# Redesigning a minibinder for a pentapeptide repeat protein

The target is a pentapeptide repeat-containing protein from an Acidobacteriota bacterium.

Target sequence: MRFQGDLRGRHFSGRDFSGAVFEAADLYRANFAGTNLEGARFTNCYAAEAVFEKTNCARLIATKTNFYRANFHGADLSDVLLWSCVLAGADLRGATLRRATLTLDCNSFEELRLDRSASVELAYLFGRARSPHRQGWLDIVGERDLARLERVFQR

Starting binder sequence: MTRRELVEAARAVIYAPSDEALLRELEKLDLDALWFVHDAILKRLYAGDISPEERAALRRRFAVFLKYFHERNKEEFAARR

Predicted structure:
Amino acid sequence: MRFQGDLRGRHFSGRDFSGAVFEAADLYRANFAGTNLEGARFTNCYAAEAVFEKTNCARLIATKTNFYRANFHGADLSDVLLWSCVLAGADLRGATLRRATLTLDCNSFEELRLDRSASVELAYLFGRARSPHRQGWLDIVGERDLARLERVFQR
Amino acid sequence: MTRRELVEAARAVIYAPSDEALLRELEKLDLDALWFVHDAILKRLYAGDISPEERAALRRRFAVFLKYFHERNKEEFAARR
């Protein structure tokens, strides 16, 4: 199943889009809440403010895709792979990020909305990073979560 | 744009002396070049040899870049309709 072009505000909720391919799609404020996007691919998409609330995003691959202020509240982002993506302002509260492939040197994570659970998930992902990347992730998750990170790694 | 030109554009953005100079450089670039610059800024921001002062300054510059990039993304996709 392949999608492209103007899909702004499109309601995809309640459907199974596993393995779907979105290429050069305008997904501004598109609604994927509660859908299955397992193994879906996003390439060169504009998904600002798109809603992925409680969406199964497991094994999703995204490249050159803008998720500015997207809502991933409660989403399953396990095993996702992001290359050259914007997630600035994204809401990751309640999200699962186990085994996600995220790097600070090709994805932007400025001003994420995080809760304790999401902060712990991110802390595990970068916990063994070399000093520059570790400091970068600590700046993103904040000083409160720095103490949490230190406790996690010393155990 | 050639790779040499992309690298030069990225350096002009990374070392821009002001927000005005930064925005002037960005206005010359298409969306693919802006993605290259996005990644180049992040690579410099998290380089092992960057000082805390340089990182803080570049992070402020990156915030300006991201705001421009977001609006440019919006405009580019609207134009494709």
């Amino acid at each position: 199943m392949r999608f492209q072009g103007d899909l702004r505000g499109r309601h995809f909720s309640g459907r199974d889009f596993s393995g779907a391919v979105f290429e050069a799609a305008d997904l501004y404020r598109a609604n994927f809440a509660g859908t299955n996007l397992e193994g879906a691919r996003f390439t060169n998409c504009y998904a600002a403010e798109a809603v992925f609330e409680k969406t199964n995003c497991a094994r999703l691959i995204a490249t050159k895709t803008n998720f500015y202020r997207a809502n991933f509240h409660g989403a399953d982002l396990s095993d996702v792979l992001l290359w050259s993506c914007v997630l600035a302002g994204a809401d990751l509260r309640g999200a699962t990020l186990r085994r996600a492939t995220l790097t600070l040197d090709c994805n932007s994570f400025e001003e994420l909305r995080l809760d304790r659970s999401a902060s712990v998930e991110l802390a595990y992902l970068f916990g063994r990073a070399r000093s520059p990347h570790r400091q970068g992730w600590l700046d993103i998750v904040g000083e409160r979560d720095l103490a949490r990170l230190e406790r996690v790694f010393q155990r | 744009m050639t790779r040499r030109e992309l690298v030069e554009a990225a350096r002009a953005v990374i070392y821009a002396p002001s927000d005005e100079a930064l925005l002037r450089e960005l206005e010359k670039l298409d969306l693919d070049a802006l993605w290259f610059v996005h990644d180049a800024i992040l690579k410099r921001l998290y380089a092992g040899d960057i000082s805390p002062e340089e990182r803080a300054a570049l992070r402020r510059r990156f915030a300006v870049f991201l705001k421009y990039f977001h609006e440019r993304n919006k405009e580019e996709f609207a134009a494709r309709r």

Every structure and binding outcome here is computed rather than measured.

## The terminal loop and the contact helices

Step 1. Grafting A63G+R81N onto the starting binder improves its predicted grip on the target. Position 63, in helix 4, has no lasting target contact as either alanine or glycine. R81, in the binder's terminal loop, lies against target D6 and R8, which puts like charges close together. The neutral N81 keeps those neighbours and adds a hydrogen bond to target D26. Less repulsion and a new bond could explain the gain, though this step does not separate the two changes. Both carry forward as the running best.

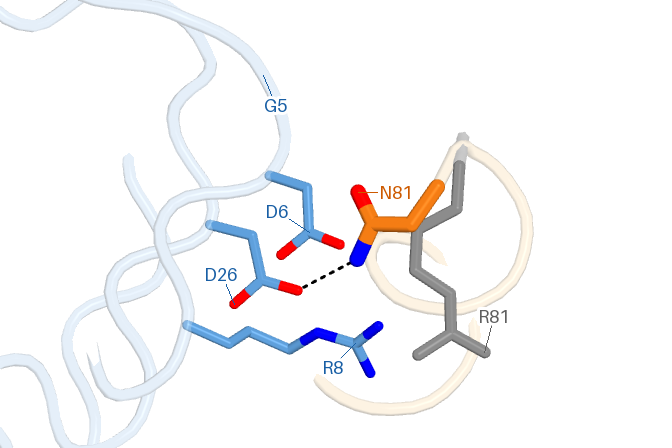
R81N near target D6, R8 and D26, with the old side chain gray, the new one orange and target residues blue. Dashes in these pictures mark polar contacts in a single prediction; the text follows the consensus of the predictions, so the two can differ.

Step 2. According to the structural model, W35F+L42I greatly decreases binding. In helix 3, W35 spreads across target K64, T65, S84, C85 and V86, whereas the smaller ring of F35 no longer reaches C85 or V86. I42 touches the same target stretch as leucine, D105 to S108. Elsewhere, binder L66 loses target V86 and S108. Poorer coverage around V86 is a plausible cause, but the branching of isoleucine close to the backbone may also matter. Neither change is kept.

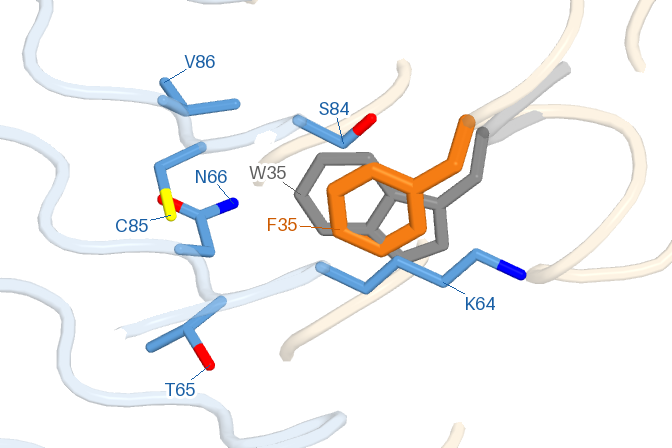
W35F beside target K64, T65, S84, C85 and V86.

Step 3. Relative to the running best, R59A is predicted to bind worse. R59 reaches from helix 4 to form salt bridges with target E110 and D139, and alanine holds no target contact at all. This acidic patch appears to suit a long, positively charged side chain, so R59 stays.

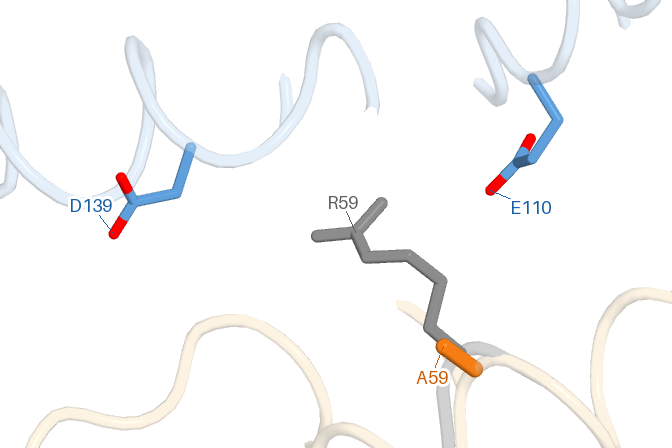
R59A with target E110 and D139.

Step 4. The R80Y variant is modelled to bind less tightly than the running best. R80, at the end of helix 4, only grazes target A24, and tyrosine finds no stable partner. So small a difference in contacts does not explain the result. The change is dropped.

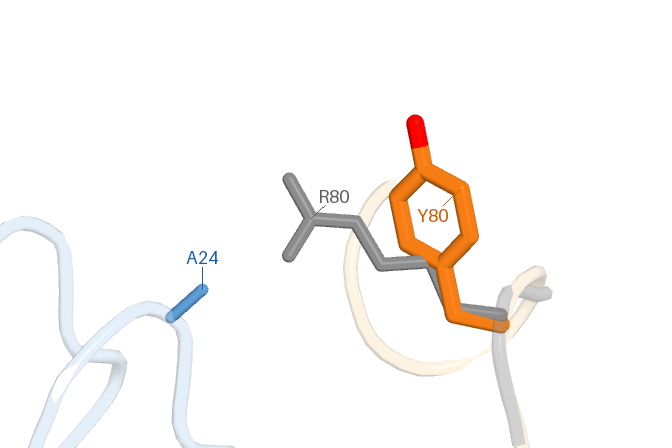
R80Y near target A24.

## Helix 3 and the target loops facing it

Step 5. The H38L variant's predicted affinity sinks far below that of the running best. H38, in helix 3, rests against target V86, N107 and S108 and forms a hydrogen bond to S108. A leucine side chain cannot make that bond, and it merely brushes V86. Nearby, binder W35 loses target S84 and C85, and binder L42 loses target S108.

A new salt bridge from binder D32 to target K64 and a contact from binder Y46 to target D105 do not make up the loss. The polar ring of histidine seems to help seat the whole helix, and H38 is retained.

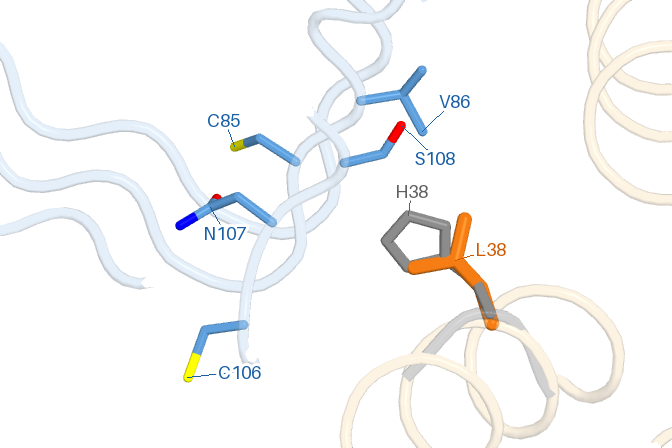
H38L among target V86, N107 and S108.

Step 6. The W35R+L42A+F77Y variant is compared with the running best, and its computed binding is far worse. Before the changes, W35 covers the target loops around T65 and V86, L42 meets target D105 to S108, and F77 in helix 4 sits on target A24, A25, D26, C45 and Y46. The variant cannot be placed reliably on the target, so its contacts are unknown and no single change can be blamed. The combination is discarded.

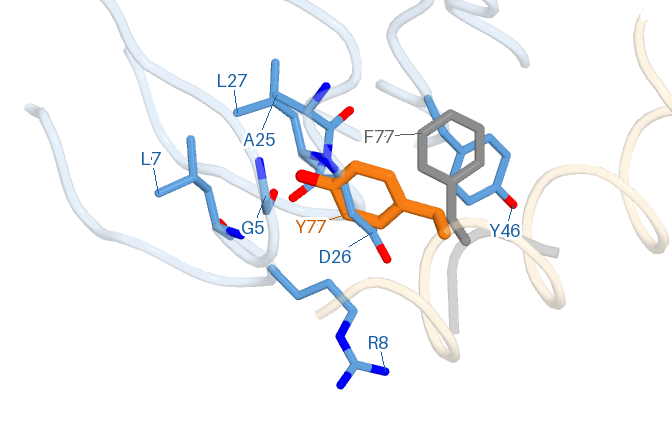
F77Y, with the variant laid onto the earlier design's pose, near target R8, A25, D26 and Y46.

Step 7. Grafting L42A alone onto the running best improves its predicted grip. Leucine lies along target D105, C106, N107 and S108, while alanine touches only D105. Losing contacts does not in itself explain a gain, but a small, helix-friendly side chain may fit more easily against this largely polar loop. The result also suggests that the loss in step 6 involves W35R, F77Y or both. L42A joins the running best.

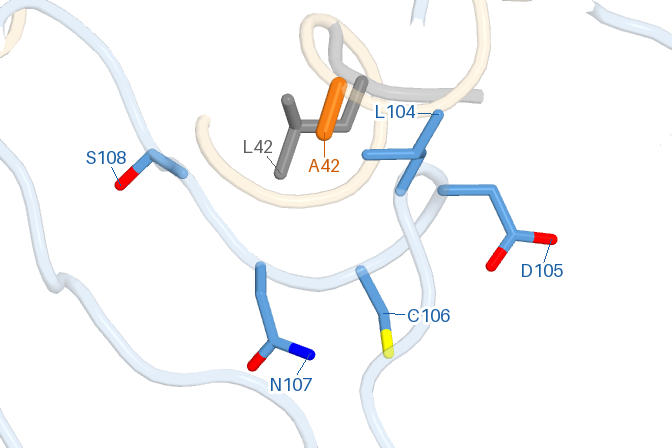
L42A against the target stretch from L104 to S108.

## Helix 4 and the terminal loop

Step 8. In the structural model, F77N decreases binding. Phenylalanine spans target A24, A25, D26, C45 and Y46, but asparagine keeps only D26 and Y46. Binder H70 gains a backbone hydrogen bond with target Y46, and binder D39 loses target C106. The small, nonpolar target residues that position 77 gives up probably prefer a broad hydrophobic ring to a short amide. F77 stays.

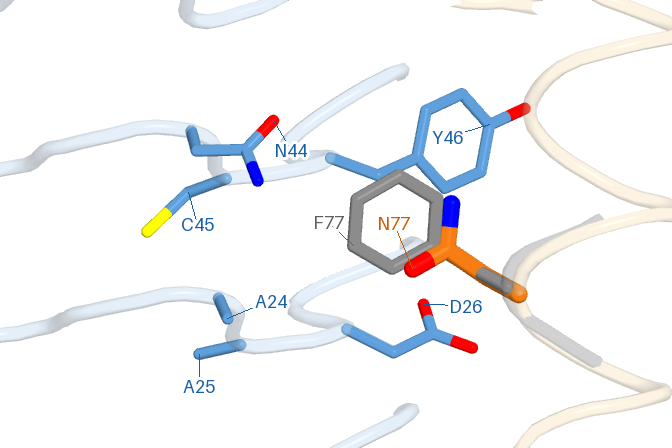
F77N with target A24, A25, D26, C45 and Y46.

Step 9. Relative to the running best, R55A+K67Q+N81A is expected to bind better. In helix 4, A55 gives up the contact that arginine makes with target Q135, while Q67 forms a hydrogen bond to target Y68 where lysine has no regular partner. At the terminus, A81 keeps target D6 but loses R8 and the hydrogen bond to D26.

Contacts from helix 3 shift too. Binder Y46 leaves target G136 for S108 and F109, bonding to the F109 backbone, and binder A42 loses target D105. The new hydrogen bonds may outweigh the losses, although no change can be credited alone. All three carry forward.

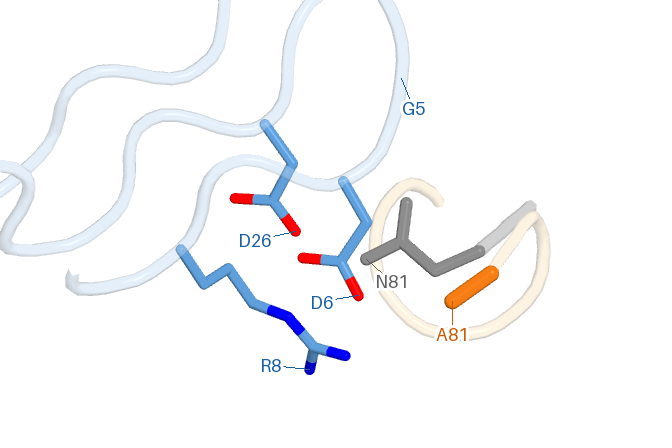
N81A near target D6, R8 and D26.

Step 10. The D39N+F77N variant is predicted to bind much less tightly than the running best. N77 again loses target A24, A25 and C45. In helix 3, N39 preserves aspartate's hydrogen bond to target S84 and its contact with C106, but packs less closely against S84. Binder D32 gains a salt bridge to target K64, and binder H70 a backbone hydrogen bond with target Y46.

The drop exceeds that for F77N alone, hinting that the charge at position 39 matters, but the running best also differs between the two steps. Neither change is adopted.

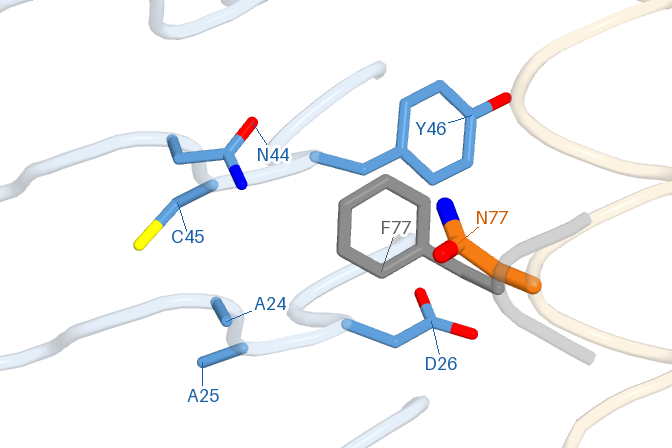
F77N beside target A24 to D26 and N44 to Y46.

Step 11. The A81N variant's computed affinity rises above that of the running best. Alanine touches only target D6, whereas asparagine keeps that contact and restores the hydrogen bond to target D26. Binder A47 loses target H133 along the way. Tested alone, this reversal supports a neutral hydrogen-bonding amide at the terminus and suggests that step 9 gains in spite of N81A. N81 returns to the running best, alongside A55 and Q67.

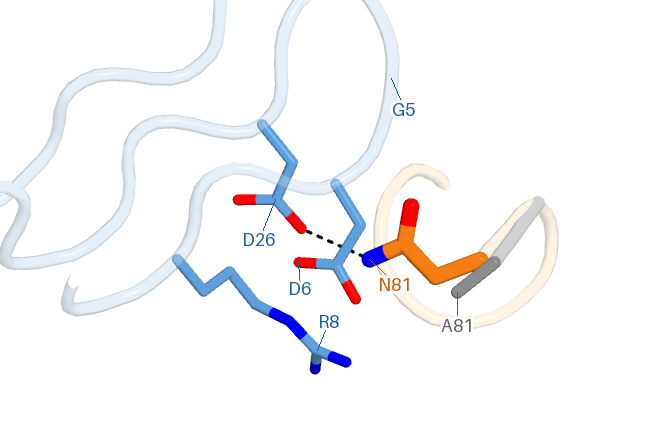
A81N with target D6, R8 and D26.

## The aromatic contacts and their neighbours

Step 12. Set against the running best, W35M+F69L+A78E has far worse predicted binding. W35 covers target K64 to N66 and S84 to V86, while the slimmer, flexible M35 only skims S84. In helix 4, the contact of F69 with target V86 gives way to faint contacts of L69 with N66 and V86. A78 scarcely reaches target R8 and D26, and E78 forms a salt bridge with R8.

Binder L66 also loses target V86, and binder F77 loses target A24 and C45. The added charge pair apparently cannot offset so much lost packing. None of the changes is kept.

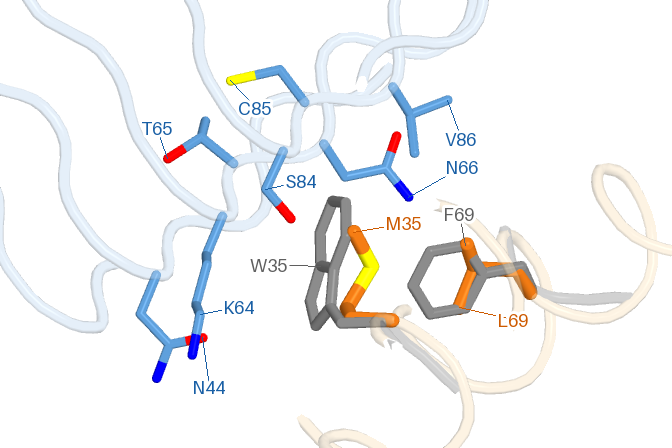
W35M+F69L around target K64, T65, N66, S84 and V86.

Step 13. Grafting F62N+K74V+F77H onto the running best sharply loosens its predicted grip. All three positions lie in helix 4. F62 meets target S108 and E110, K74 lies against target Y28 and Y46, and F77 covers the target patch around A25 and C45. The model gives no dependable arrangement for the variant. More polar residues at 62 and 77 and a shorter one at 74 may weaken packing along the helix, but their effects cannot be separated. The running best stands.

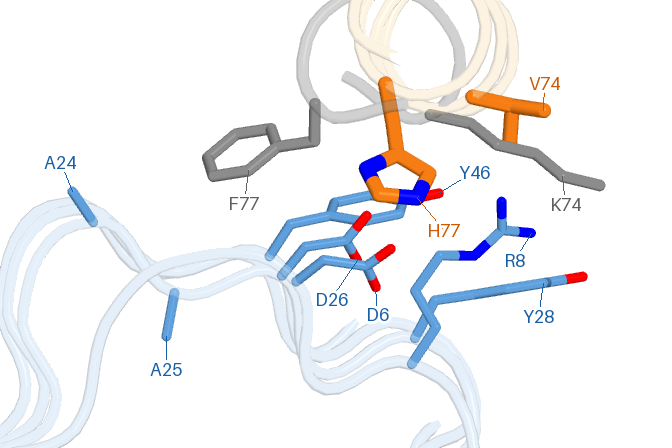
K74V+F77H near target A24, A25, D26, Y28 and Y46.

Step 14. According to the model, R80I greatly decreases binding. Neither arginine nor isoleucine holds a target contact here, though the distant binder Y46 loses target E110. The local contacts offer no explanation. Since tyrosine also fares worse, this helix end may prefer a charged, flexible residue to a bulky hydrophobic one. R80 remains.

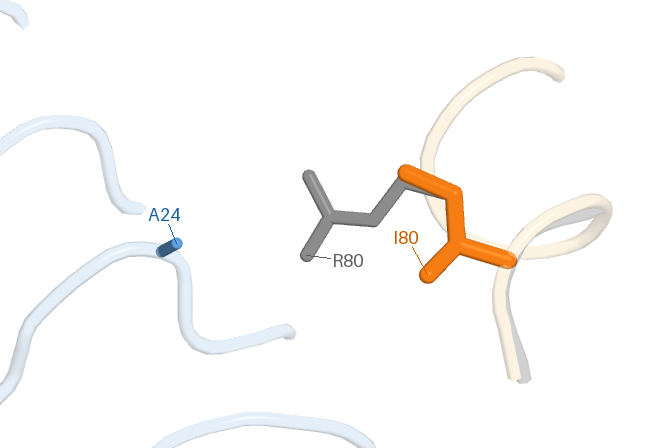
R80I near target A24.

Step 15. Relative to the running best, K43L+K74Q+F77I is predicted to bind far worse. K43, in helix 3, touches the acidic target D105, K74 lies along target Y28 and Y46, and F77 fills its patch beside target Y46. The variant's position on the target is too uncertain for new contacts to be read. Removing the lysine charges, the flat ring or both could be responsible. All three changes are dropped.

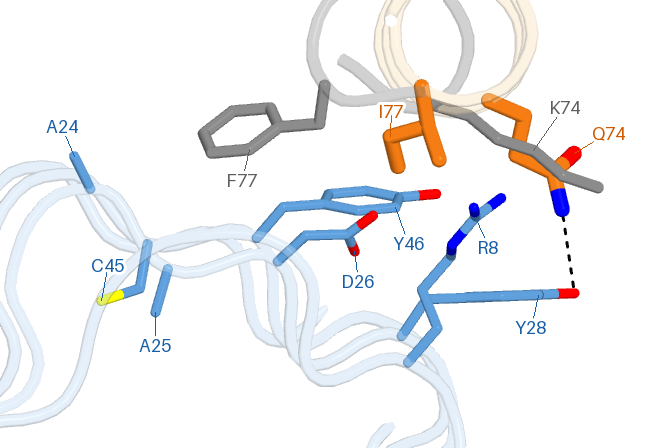
K74Q+F77I with target A24, A25, Y28, C45 and Y46.

## Helix 4 around target E110

Step 16. The R59Y variant is modelled to bind much less tightly than the running best. R59 forms salt bridges with target E110 and D139 and a hydrogen bond to the backbone of target G136. Tyrosine retains only packing against E110, and binder Y46 loses target S108 and E110. Together with R59A, this suggests that the site needs charge and reach, for which bulk is no substitute. R59 is kept.

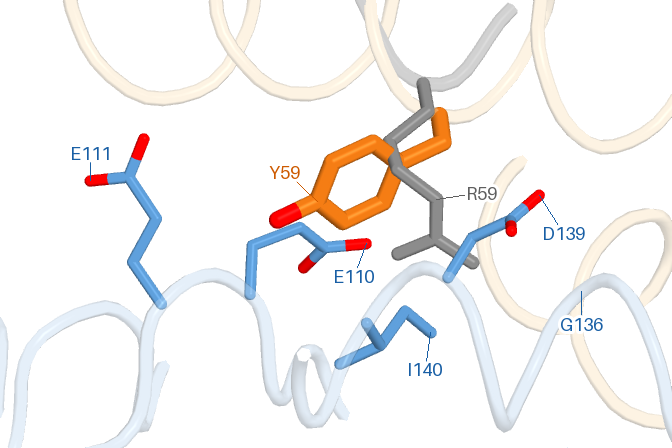
R59Y among target E110, G136, D139 and I140.

Step 17. The L66F variant's predicted affinity falls far below that of the running best. Leucine contacts target V86, S108 and E110. Phenylalanine keeps these and adds target Y68 and A88, while binder H70 gains target Y28 and a backbone hydrogen bond with target Y46. These added contacts do not explain the loss, though a larger, rigid ring may crowd a space that leucine already fills. L66 stays.

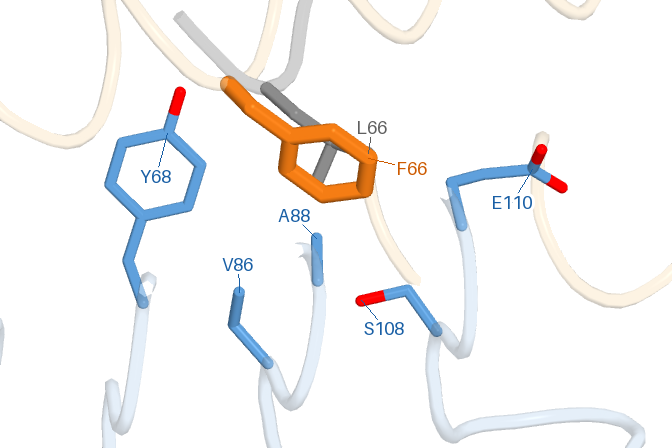
L66F with target Y68, V86, A88, S108 and E110.

## The whole interface

The best design overall is the one from step 11, which carries L42A+R55A+A63G+K67Q+R81N. It is predicted to bind far better than the starting binder, and its interface is modelled with confidence.

Final binder sequence: MTRRELVEAARAVIYAPSDEALLRELEKLDLDALWFVHDAIAKRLYAGDISPEEAAALRRRFGVFLQYFHERNKEEFAARN

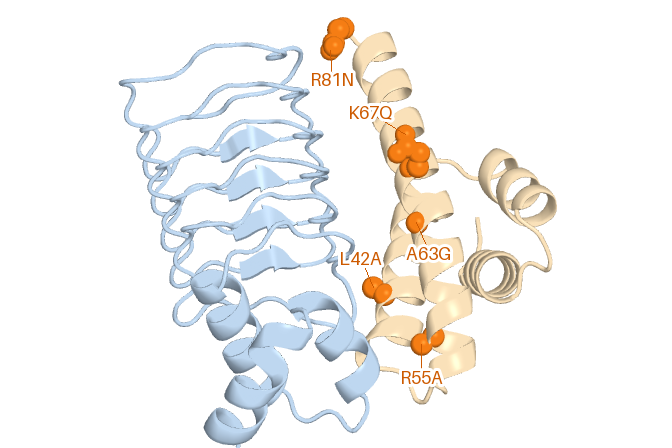
The final complex, with the target pale blue, the binder pale orange and side chains that differ from the start as orange spheres.

On binder helix 3, the predictions favor a polar ring at H38 to bond with target S108, and a small side chain at position 42, where alanine ends up against target C106. They also point to a broad aromatic at W35, although it is only ever replaced together with other residues. Binder D39 bonds to target S84, and binder Y46, never changed, bonds to target E110 and the F109 backbone.

On helix 4, they favor a long positive side chain at R59 for target E110 and D139, a medium aliphatic at L66, and a hydrophobic ring at F77 over target A24, A25 and C45. Binder F62, F69 and K74 add packing and Q67 bonds to target Y68, but none is tested alone. In the terminal loop, the preferred residue is the neutral N81, which bonds to target D26.

The predictions argue against shrinking the aromatic anchors, removing the hydrogen bond of H38 or the charge of R59, putting a ring at 66, or making position 80 hydrophobic. A positive charge beside target R8 is probably also best avoided. Added contact alone is a poor guide on this target, since predicted binding improves when position 42 shrinks and falls steeply when position 66 grows.